Q: The target is a DUF721 domain-containing protein from the Bacteroidota/Chlorobiota group.

Target sequence: MLSGFKSIKEVFENEPKLRGIRSVVKESLAVYDFFIIFPEFKKAVIPQKVEKKRLFLKIENPVWRNELKFKETEIVKKINSHFKTEIIKWIKFIS

Starting antibody Fv, with heavy (H:) and light (L:) chains each numbered sequentially: VH: EVQLLESGGGLVQPGGSLRLSCAASGFTFSNLYMNWVRQAPGKGLEWVSSIIVKSGITYYADSLKGRFTISRDNSKNTLYLQMNSLRAEDTAVYYCARDLYGALDIWGQGTLVTVSS VL: QSVLTQPPSASGTPGQRVTISCTGTSSNIGGVNLISWYQQLPGTAPKLLIYGNSLRASGVPNRFSGSKSGTSASLAISGLRSEDFADYYCGTFDPGKMRVVFGGGTRLEIK

The two are predicted to dock like this:
């Protein structure tokens, strides 16, 4: 289940050429790693941005959009678990 | 010391093939992204391809039209770029670069690929 | 055509401050906080200066700074020195293209 990815803190603090990370950068990592976390969504879902811990997912297919709305809590939990910290709280499902 | 060293560049005729290697030292391939980025003579940087080292998920620039394949051998700490059906516009210095969430913090020195008759 | 637009050149004199712009879209520069800046000295590989919009890589002097406003990012270099003669590139992740994108580069001349 857990993929063995390093935490965000470990990635930036263990590298001598980098100086850590800010919270707004952390939010954008949900967009960057989205398809690592959800490879099954590659054809159907486009992560667009994060604003104030809200991840915007563009889903053109209304059946997929309805299905994933029912799984919002599960999706949020999987993203935050991947990063070992709360980086998002909600999802905005858009078309 | 963290280093990336590209090799395998050279002169090749149009339609030919070439395989580039990028040897990493001073760090272990793990939960990272690795990139190939090219630069034609006198031109800017152009992203070519990325791989998520652990999972093997790959991404390519649309302009490649399926002619290039990125891969890695984690046991050898090495990244590869297989280039087929080469064209004159593929002439460039090819860099490999480590990608820490959009921070391309380590670059190799590049290897030159020249596609010419 | 590069996805991100930079002026092809900029210039300044020693001690001055210069800014280099990088304009994108609401989806890449506007939507993500993963903007990076690279310095490429003549005949060398690119070197990371700035990541995460405004964070300096280790060893980069504080006279280099990055910022973002709307769909545009800026690299500012204060106290210009002759060794700052280089090409400068912005880069970011474009979620709509699912890939890394770069600006066309800016050649900075020190007069």
């Amino acid at each position: 289940m857990l993929s063995g990815f390093k935490s965000i803190k470990e990635v930036f603090e263990n590298e001598p050429k980098l100086r850590g990370i800010r919270s707004v950068v952390k939010e954008s990592l949900a967009v960057y790693d989205f398809f690592i976390i959800f490879p099954e969504f590659k054809k159907a879902v486009i992560p667009q941005k994060v604003e104030k811990k809200r991840l915007f997912l563009k889903i053109e297919n209304p059946v997929w959009r309805n299905e994933l709305k029912f799984k919002e809590t599960e999706i949020v939990k999987k993203i935050n678990s991947h990063f070992k910290t709360e980086i998002i709280k909600w999802i905005k499902f858009i078309s | 010391e963290v280093q990336l060293l590209e090799s395998g560049g050279g002169l090749v005729q149009p339609g030919g093939s070439l395989r580039l290697s990028c040897a990493a030292s001073g760090f272990t391939f793990s939960n990272l992204y690795m990139n190939w980025v090219r630069q034609a003579p006198g031109k800017g940087l152009e992203w070519v391809s990325s791989i998520i080292v652990k999972s093997g998920i790959t991404y390519y620039a649309d302009s490649l039209k399926g002619r290039f394949t990125i891969s890695r051998d984690n046991s050898k700490n090495t990244l590869y770029l297989q280039m087929n059906s080469l064209r004159a516009e593929d002439t460039a210095v090819y860099y490999c670069a480590r990608d820490l969430y959009g921070a391309l913090d380590i670059w190799g020195q590049g290897t030159l690929v020249t596609v010419s008759s | 055509q590069s996805v991100l637009t930079q002026p092809p050149s900029a210039s300044g004199t020693p001690g001055q401050r210069v800014t280099i712009s990088c304009t994108g879209t609401s989806s890449n520069i506007g939507g993500v906080n993963l903007i990076s800046w690279y310095q490429q000295l003549p005949g060398t590989a690119p070197k990371l200066l700035i990541y995460g919009n405004s964070l300096r890589a280790s060893g980069v002097p504080n006279r280099f700074s990055g910022s973002k406003s709307g769909t545009s990012a800026s690299l500012a270099i204060s106290g210009l020195r002759s060794e700052d003669f280089a090409d400068y590139y912005c880069g970011t992740f474009d979620p709509g293209k699912m890939r890394v994108v770069f600006g066309g580069g800016t050649r900075l001349e020190i007069k």

A: Every structure and outcome here comes from computational prediction, with nothing measured in a lab.

Q: The first step is H:Asp99Asn, in CDR-H3, where the aspartate hydrogen-bonds to target Tyr32. Is predicted binding better, worse or the same?

A: Far better, so this becomes the incumbent, the design to beat. Asparagine keeps the hydrogen bond and also packs against Tyr32. The pose shifts, bringing H:Asn31 onto target Ile36, while H:Tyr101 leaves target Phe12 and Tyr32. A neutral amide probably costs less to bury than a charged carboxylate.

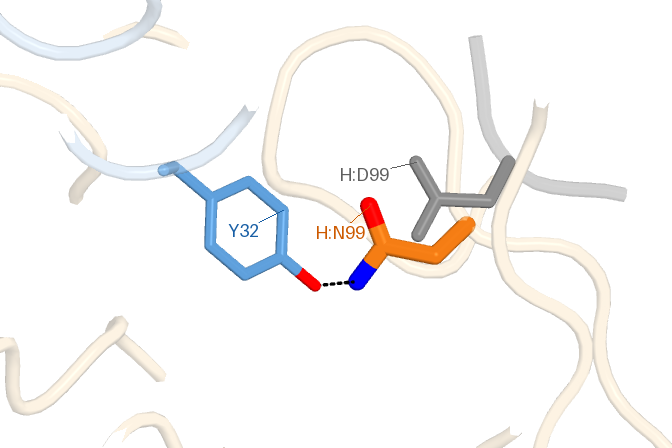
H:Asp99Asn beside target Tyr32, with the old side chain gray, the new one orange and target residues blue. These views use one predicted model apiece and draw its polar contacts as dashes; a bond that most other predictions lack is treated as absent in the text.

Q: L:Gly52 in CDR-L2 grazes target Val25. What is the predicted verdict on L:Gly52Asp?

A: Strongly unfavourable, with no reliable docking arrangement. There may be little room for a side chain here, particularly a charged one facing a hydrophobic helix surface.

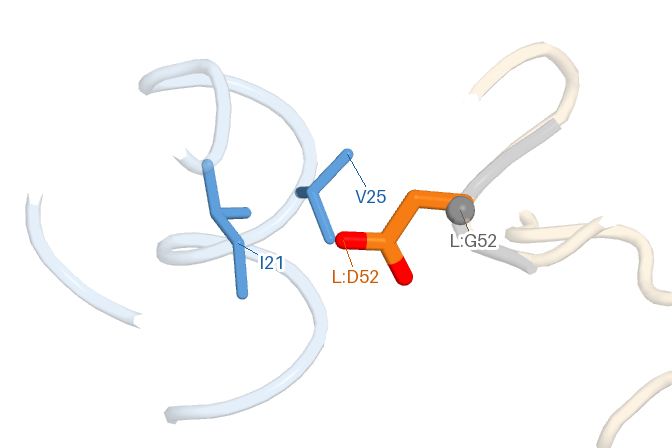
L:Gly52Asp overlaid on the incumbent's pose, near target Ile21 and Val25.

Q: H:Tyr59 rests on target Lys42, while H:Asn99 and L:Phe93 both touch target Tyr32. Does H:Tyr59Ile + H:Asn99Tyr + L:Phe93Val improve predicted binding?

A: No, it makes it far worse, and the complex has no dependable pose. Changing both of these Tyr32 partners could spoil the fit around its ring, but the blame cannot be assigned to one substitution.

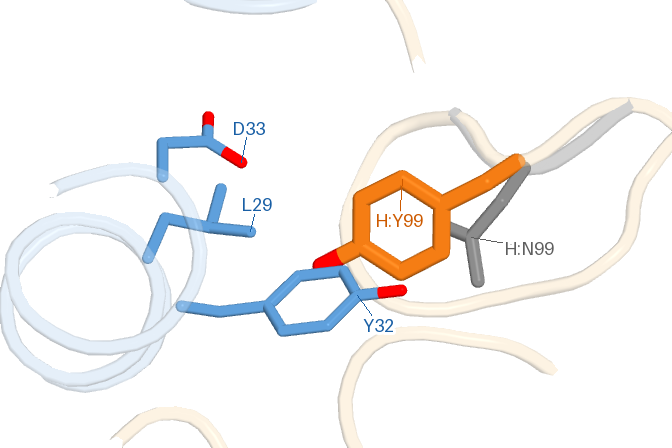
H:Asn99Tyr overlaid on the incumbent's pose, with target Leu29, Tyr32 and Asp33.

Q: The framework residue L:Tyr51 only brushes target Ile21 in the incumbent. Could L:Tyr51Met give a tighter modelled hold?

A: No, a much looser one. Methionine finds no lasting contact, the pose moves, and H:Tyr33 and H:Asn99 lose interactions with target Tyr32. The old ring's faint contact does not explain so large a loss; perhaps it supports the neighbouring loops.

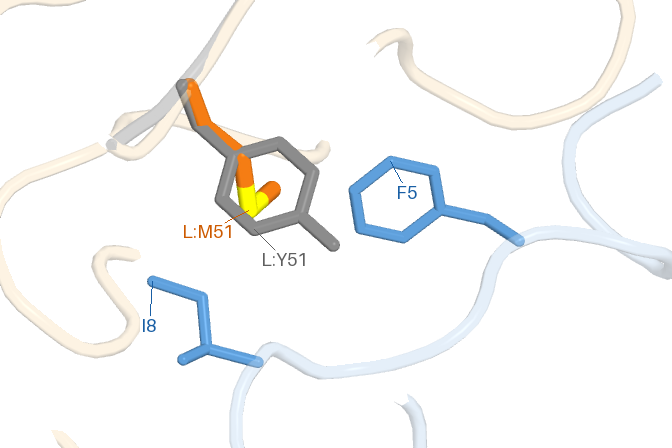
L:Tyr51Met near target Phe5 and Ile8, with the old binder overlaid on the new pose.

Q: H:Asn31 packs on target Ile36 and hydrogen-bonds to its backbone, H:Ile57 lies against target Pro39 and Lys42, and L:Gly52 skims target Val25. Would H:Asn31Val + H:Ile57Pro + L:Gly52Phe disrupt predicted binding?

A: Yes, severely, leaving the placement uncertain. Valine cannot make a side-chain hydrogen bond, proline may distort CDR-H2, and phenylalanine may crowd the glycine's site. Any of these could be responsible.

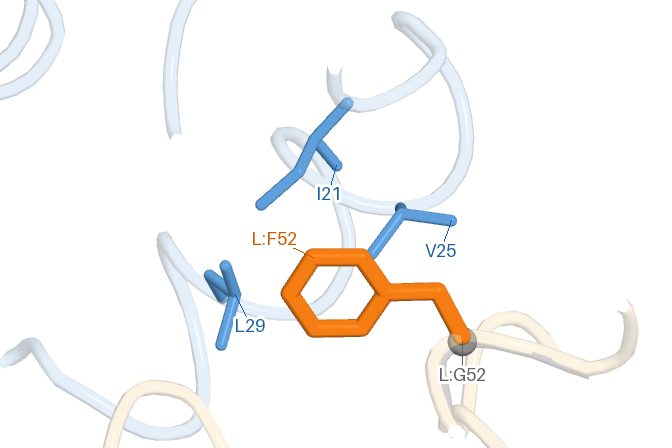
L:Gly52Phe overlaid on the incumbent's pose, among target Ile21, Val25 and Leu29.

Q: L:Phe93 in CDR-L3 packs against target Tyr32. Is L:Phe93Ser alone predicted to be better, worse or the same?

A: Far worse. The pose shifts and the serine makes a backbone hydrogen bond to Tyr32, but the ring packing disappears, and H:Tyr33 loses its grip on Tyr32 too. A large aromatic here seems to help seat that tyrosine.

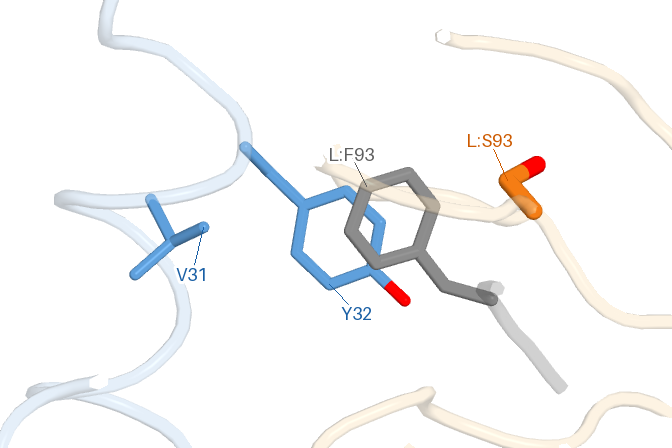
L:Phe93Ser beside target Val31 and Tyr32.

Q: H:Tyr101 contacts target Leu18, Ile21 and Leu29. L:Leu34 covers target Ser28, Leu29 and Tyr32, and L:Pro95 lightly touches target Val31 and Gln48. How do the predictions judge H:Tyr101Phe + L:Leu34Thr + L:Pro95Ile?

A: Very unfavourably; no convincing pose emerges. The step removes a hydroxyl, shrinks a hydrophobic contact and frees a constrained loop all at once, so the cause stays unresolved.

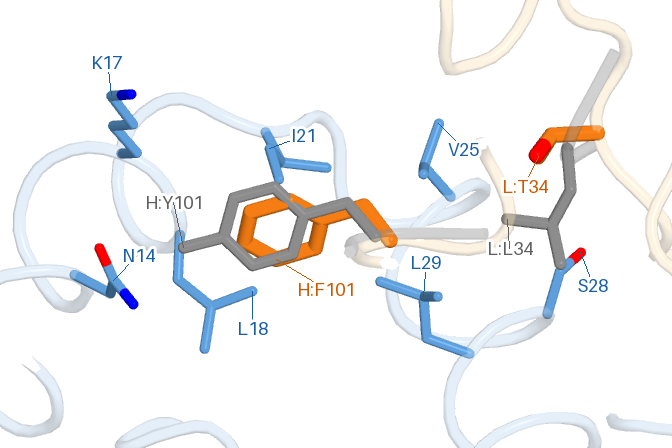
H:Tyr101Phe + L:Leu34Thr overlaid on the incumbent's pose, with target residues including Leu18, Ile21, Ser28 and Leu29.

Q: H:Gly102 in CDR-H3 makes glancing contact with target Leu29 and Tyr32. Does H:Gly102Leu improve modelled binding?

A: No, it is far worse, and the antibody cannot be placed with confidence. Leucine suits those neighbours chemically, so the likelier problem is a lack of space, or a loop shape that needs glycine.

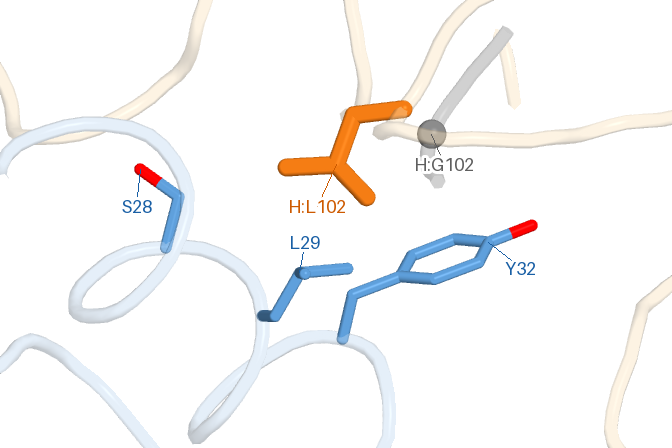
H:Gly102Leu near target Ser28, Leu29 and Tyr32.

Q: L:Leu34 in CDR-L1 sits against target Ser28, Leu29 and Tyr32. Could L:Leu34Glu tighten the predicted hold?

A: No, it loosens greatly, with no trustworthy pose. Glutamate would put a charge on a largely nonpolar patch. The site probably needs hydrophobic bulk, which would also fit the earlier threonine-containing variant.

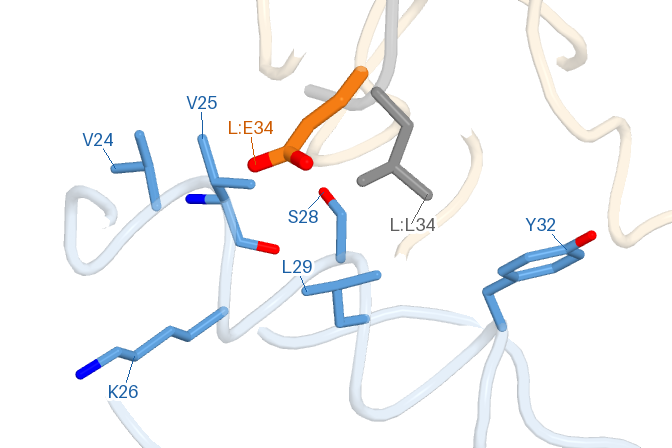
L:Leu34Glu overlaid on the incumbent's pose, with target residues including Ser28, Leu29 and Tyr32.

Q: L:Ser54 in CDR-L2 has no consistent target contact in the incumbent. Would L:Ser54Val disrupt modelled binding?

A: No, it enhances it, and this variant is the new incumbent. Valine packs on target Ile21, and the pose adjusts so that H:Leu100 and H:Tyr101 reach target Ile8, with H:Tyr101 also meeting target Lys9. Covering Ile21 with a hydrophobic side chain plausibly helps, as may the added CDR-H3 packing.

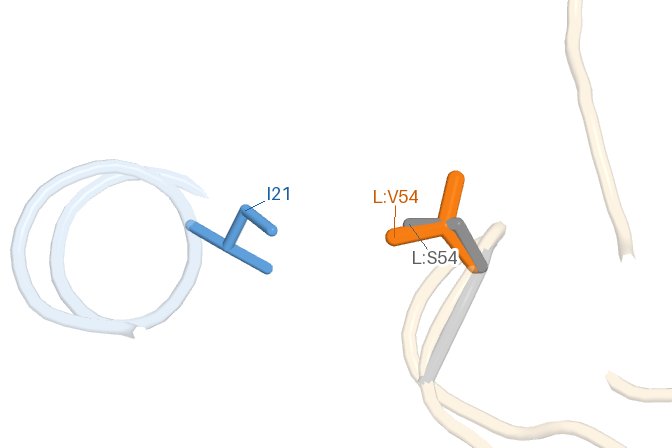
L:Ser54Val beside target Ile21, with the old binder overlaid on the new pose.

Q: L:Gly31 has no steady partner, L:Phe93 packs on target Tyr32, and L:Met98 on target Phe35 and Pro47. Is L:Gly31Arg + L:Phe93Trp + L:Met98Gln predicted to be better, worse or the same?

A: Better, and all three are carried forward. Arginine hydrogen-bonds to target Gln48 and lies along it and Lys49. Tryptophan keeps an aromatic against Tyr32, and glutamine packs on target Ile46. Wider coverage of the target's strand may explain the gain, though no substitution can be credited alone.

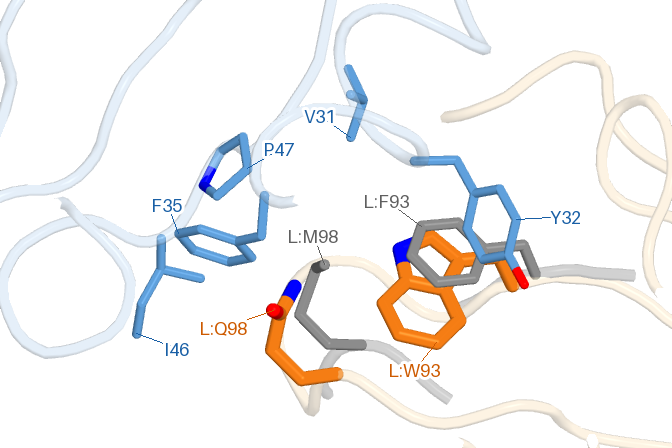
L:Met98Gln + L:Phe93Trp with target Val31, Tyr32, Phe35, Ile46 and Pro47.

Q: L:Arg31 now engages target Gln48 and Lys49, L:Val54 touches target Ile21, and L:Gln98 touches target Ile46. What is the computed verdict on L:Arg31Val + L:Val54Ile + L:Gln98Met?

A: Unfavourable; predicted binding goes down. L:Val31 merely grazes target Ser28, L:Ile54 stays on Ile21, and L:Met98 returns to target Phe35. L:Pro95 also loses its packing on target Val31 and Gln48. Retreat from the strand is a plausible cause, but the effects are entangled.

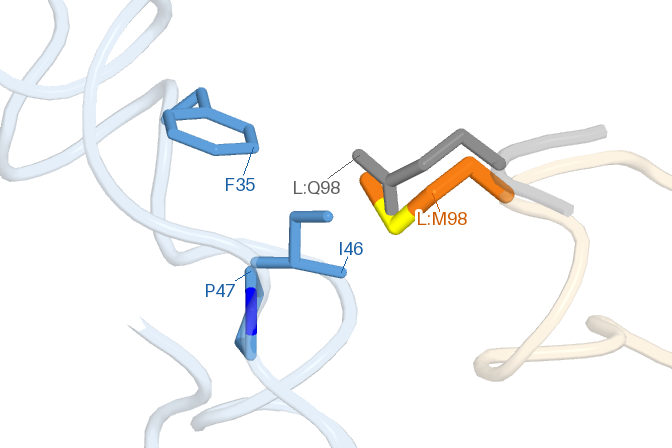
L:Gln98Met near target Phe35, Ile46 and Pro47.

Q: H:Tyr101 packs on target Ile8, Lys9, Phe12 and Leu29 and hydrogen-bonds to target Glu13. L:Arg31 holds target Gln48 and Lys49, and L:Leu55 meets target Phe12, Leu18 and Ile21. Does H:Tyr101Arg + L:Arg31Tyr + L:Leu55Pro improve predicted binding?

A: No, it is far worse, without a settled pose. Arginine might pair with Glu13, but it would bring charge into a hydrophobic cluster, while proline could bend CDR-L2 and tyrosine could lose the Gln48 bond. Their separate effects are unknown.

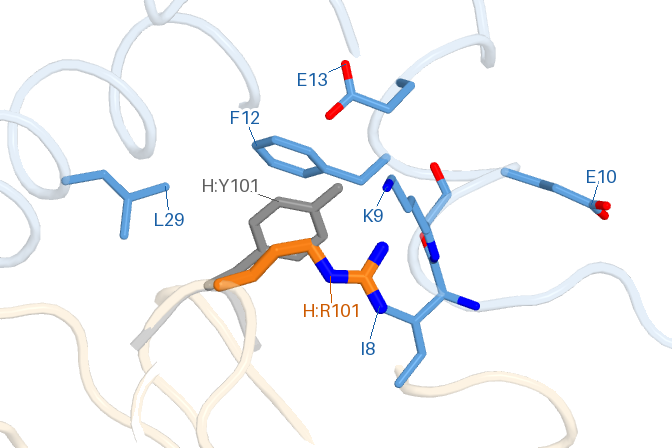
H:Tyr101Arg overlaid on the incumbent's pose, with target residues including Ile8, Phe12, Glu13 and Leu29.

Q: In the present incumbent, L:Tyr51 packs on target Ile8 and Phe12. Could L:Tyr51Trp give a tighter computed hold?

A: No, a looser one. Tryptophan touches the same residues, but L:Ala57 loses contact with Ile8, perhaps nudged away by the larger ring. Taken with the methionine result, this suggests that tyrosine's particular shape matters.

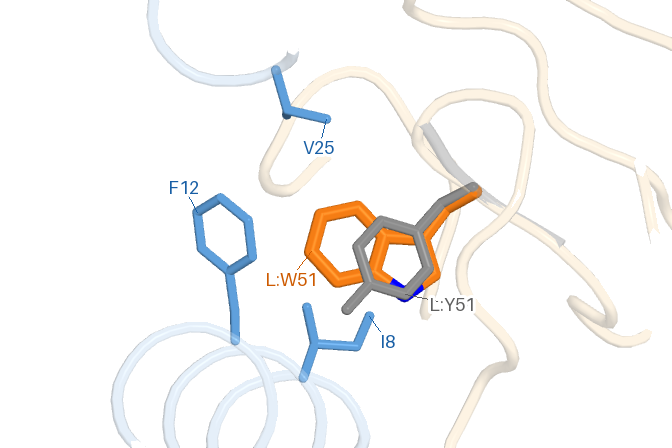
L:Tyr51Trp with target Ile8, Phe12 and Val25.

Q: H:Ile52 in CDR-H2 lies against target Phe35 and Ile36. Would H:Ile52Thr disrupt predicted binding?

A: Yes, badly. Threonine keeps Ile36 but loses Phe35, while H:Asn31 comes off Ile36 and H:Tyr59 off target Lys42. A new hydrogen bond from H:Tyr33 to target Asp33 does not compensate. The smaller, more polar side chain probably underfills this hydrophobic site.

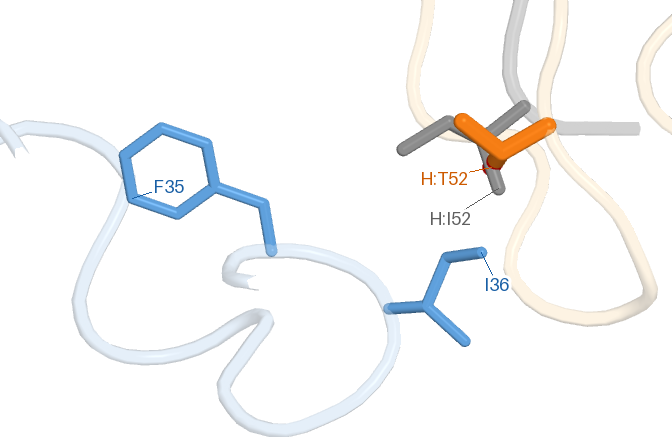
H:Ile52Thr beside target Phe35 and Ile36.

Q: H:Tyr33 in CDR-H1 packs on target Tyr32 and Ile36 and hydrogen-bonds to the Tyr32 backbone. Is H:Tyr33Trp predicted to be better, worse or the same?

A: About the same, so the incumbent stays. Tryptophan preserves the packing and trades the backbone hydrogen bond for one to target Asp33. Either ring appears to serve.

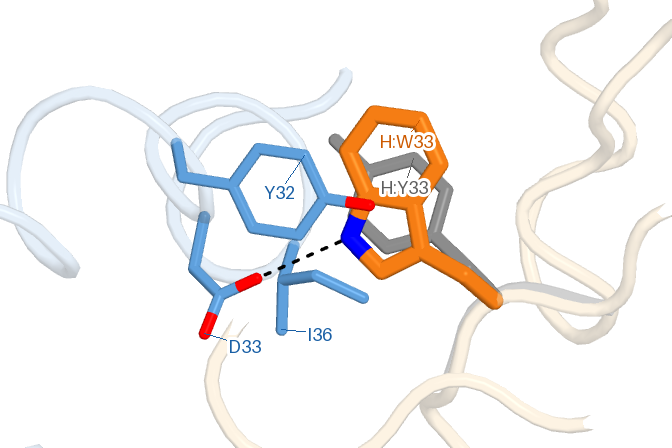
H:Tyr33Trp with target Tyr32, Asp33 and Ile36.

Q: Which design is best overall?

A: The one carrying H:Asp99Asn + L:Gly31Arg + L:Ser54Val + L:Phe93Trp + L:Met98Gln. It is predicted to bind far better than the start, with a confidently modelled interface.

Its sequence: VH: EVQLLESGGGLVQPGGSLRLSCAASGFTFSNLYMNWVRQAPGKGLEWVSSIIVKSGITYYADSLKGRFTISRDNSKNTLYLQMNSLRAEDTAVYYCARNLYGALDIWGQGTLVTVSS VL: QSVLTQPPSASGTPGQRVTISCTGTSSNIGRVNLISWYQQLPGTAPKLLIYGNVLRASGVPNRFSGSKSGTSASLAISGLRSEDFADYYCGTWDPGKQRVVFGGGTRLEIK

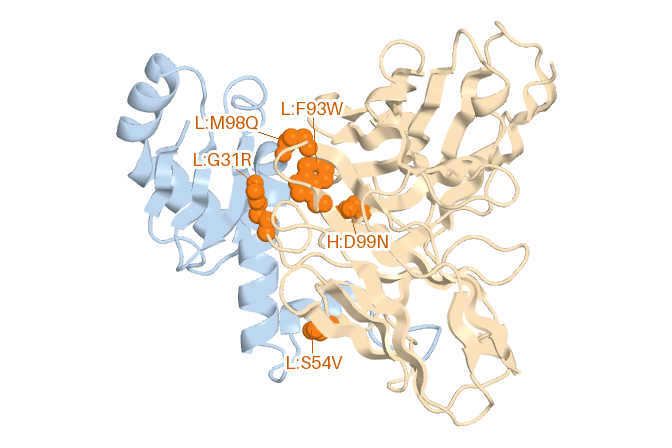
The whole final complex, with the target pale blue, the binder pale orange and side chains that differ from the start as orange spheres.

Q: What does this target want from a binder?

A: The predictions favour a close, uncharged fit around target Tyr32: asparagine at H:99, tyrosine or tryptophan at H:33, a large aromatic at L:93 and leucine at L:34. Beside that, target Phe35 and Ile36 suit the hydrophobic bulk of H:Ile52.

The patch formed by target Ile8, Phe12, Leu18 and Ile21 is best met by L:Tyr51 and a branched hydrophobe such as L:Val54. H:Tyr101 and L:Leu55 also cover it, though they change only in combinations. The same caution applies to L:Arg31 and L:Gln98, which reach the target's strand at Ile46, Gln48 and Lys49.

The predictions disfavour negative charge at H:99, L:34 and L:52, small polar residues at H:52 and L:93, and methionine or tryptophan at L:51. L:Gly52 and H:Gly102 appear best kept, since the target may sit too close to leave room for a side chain.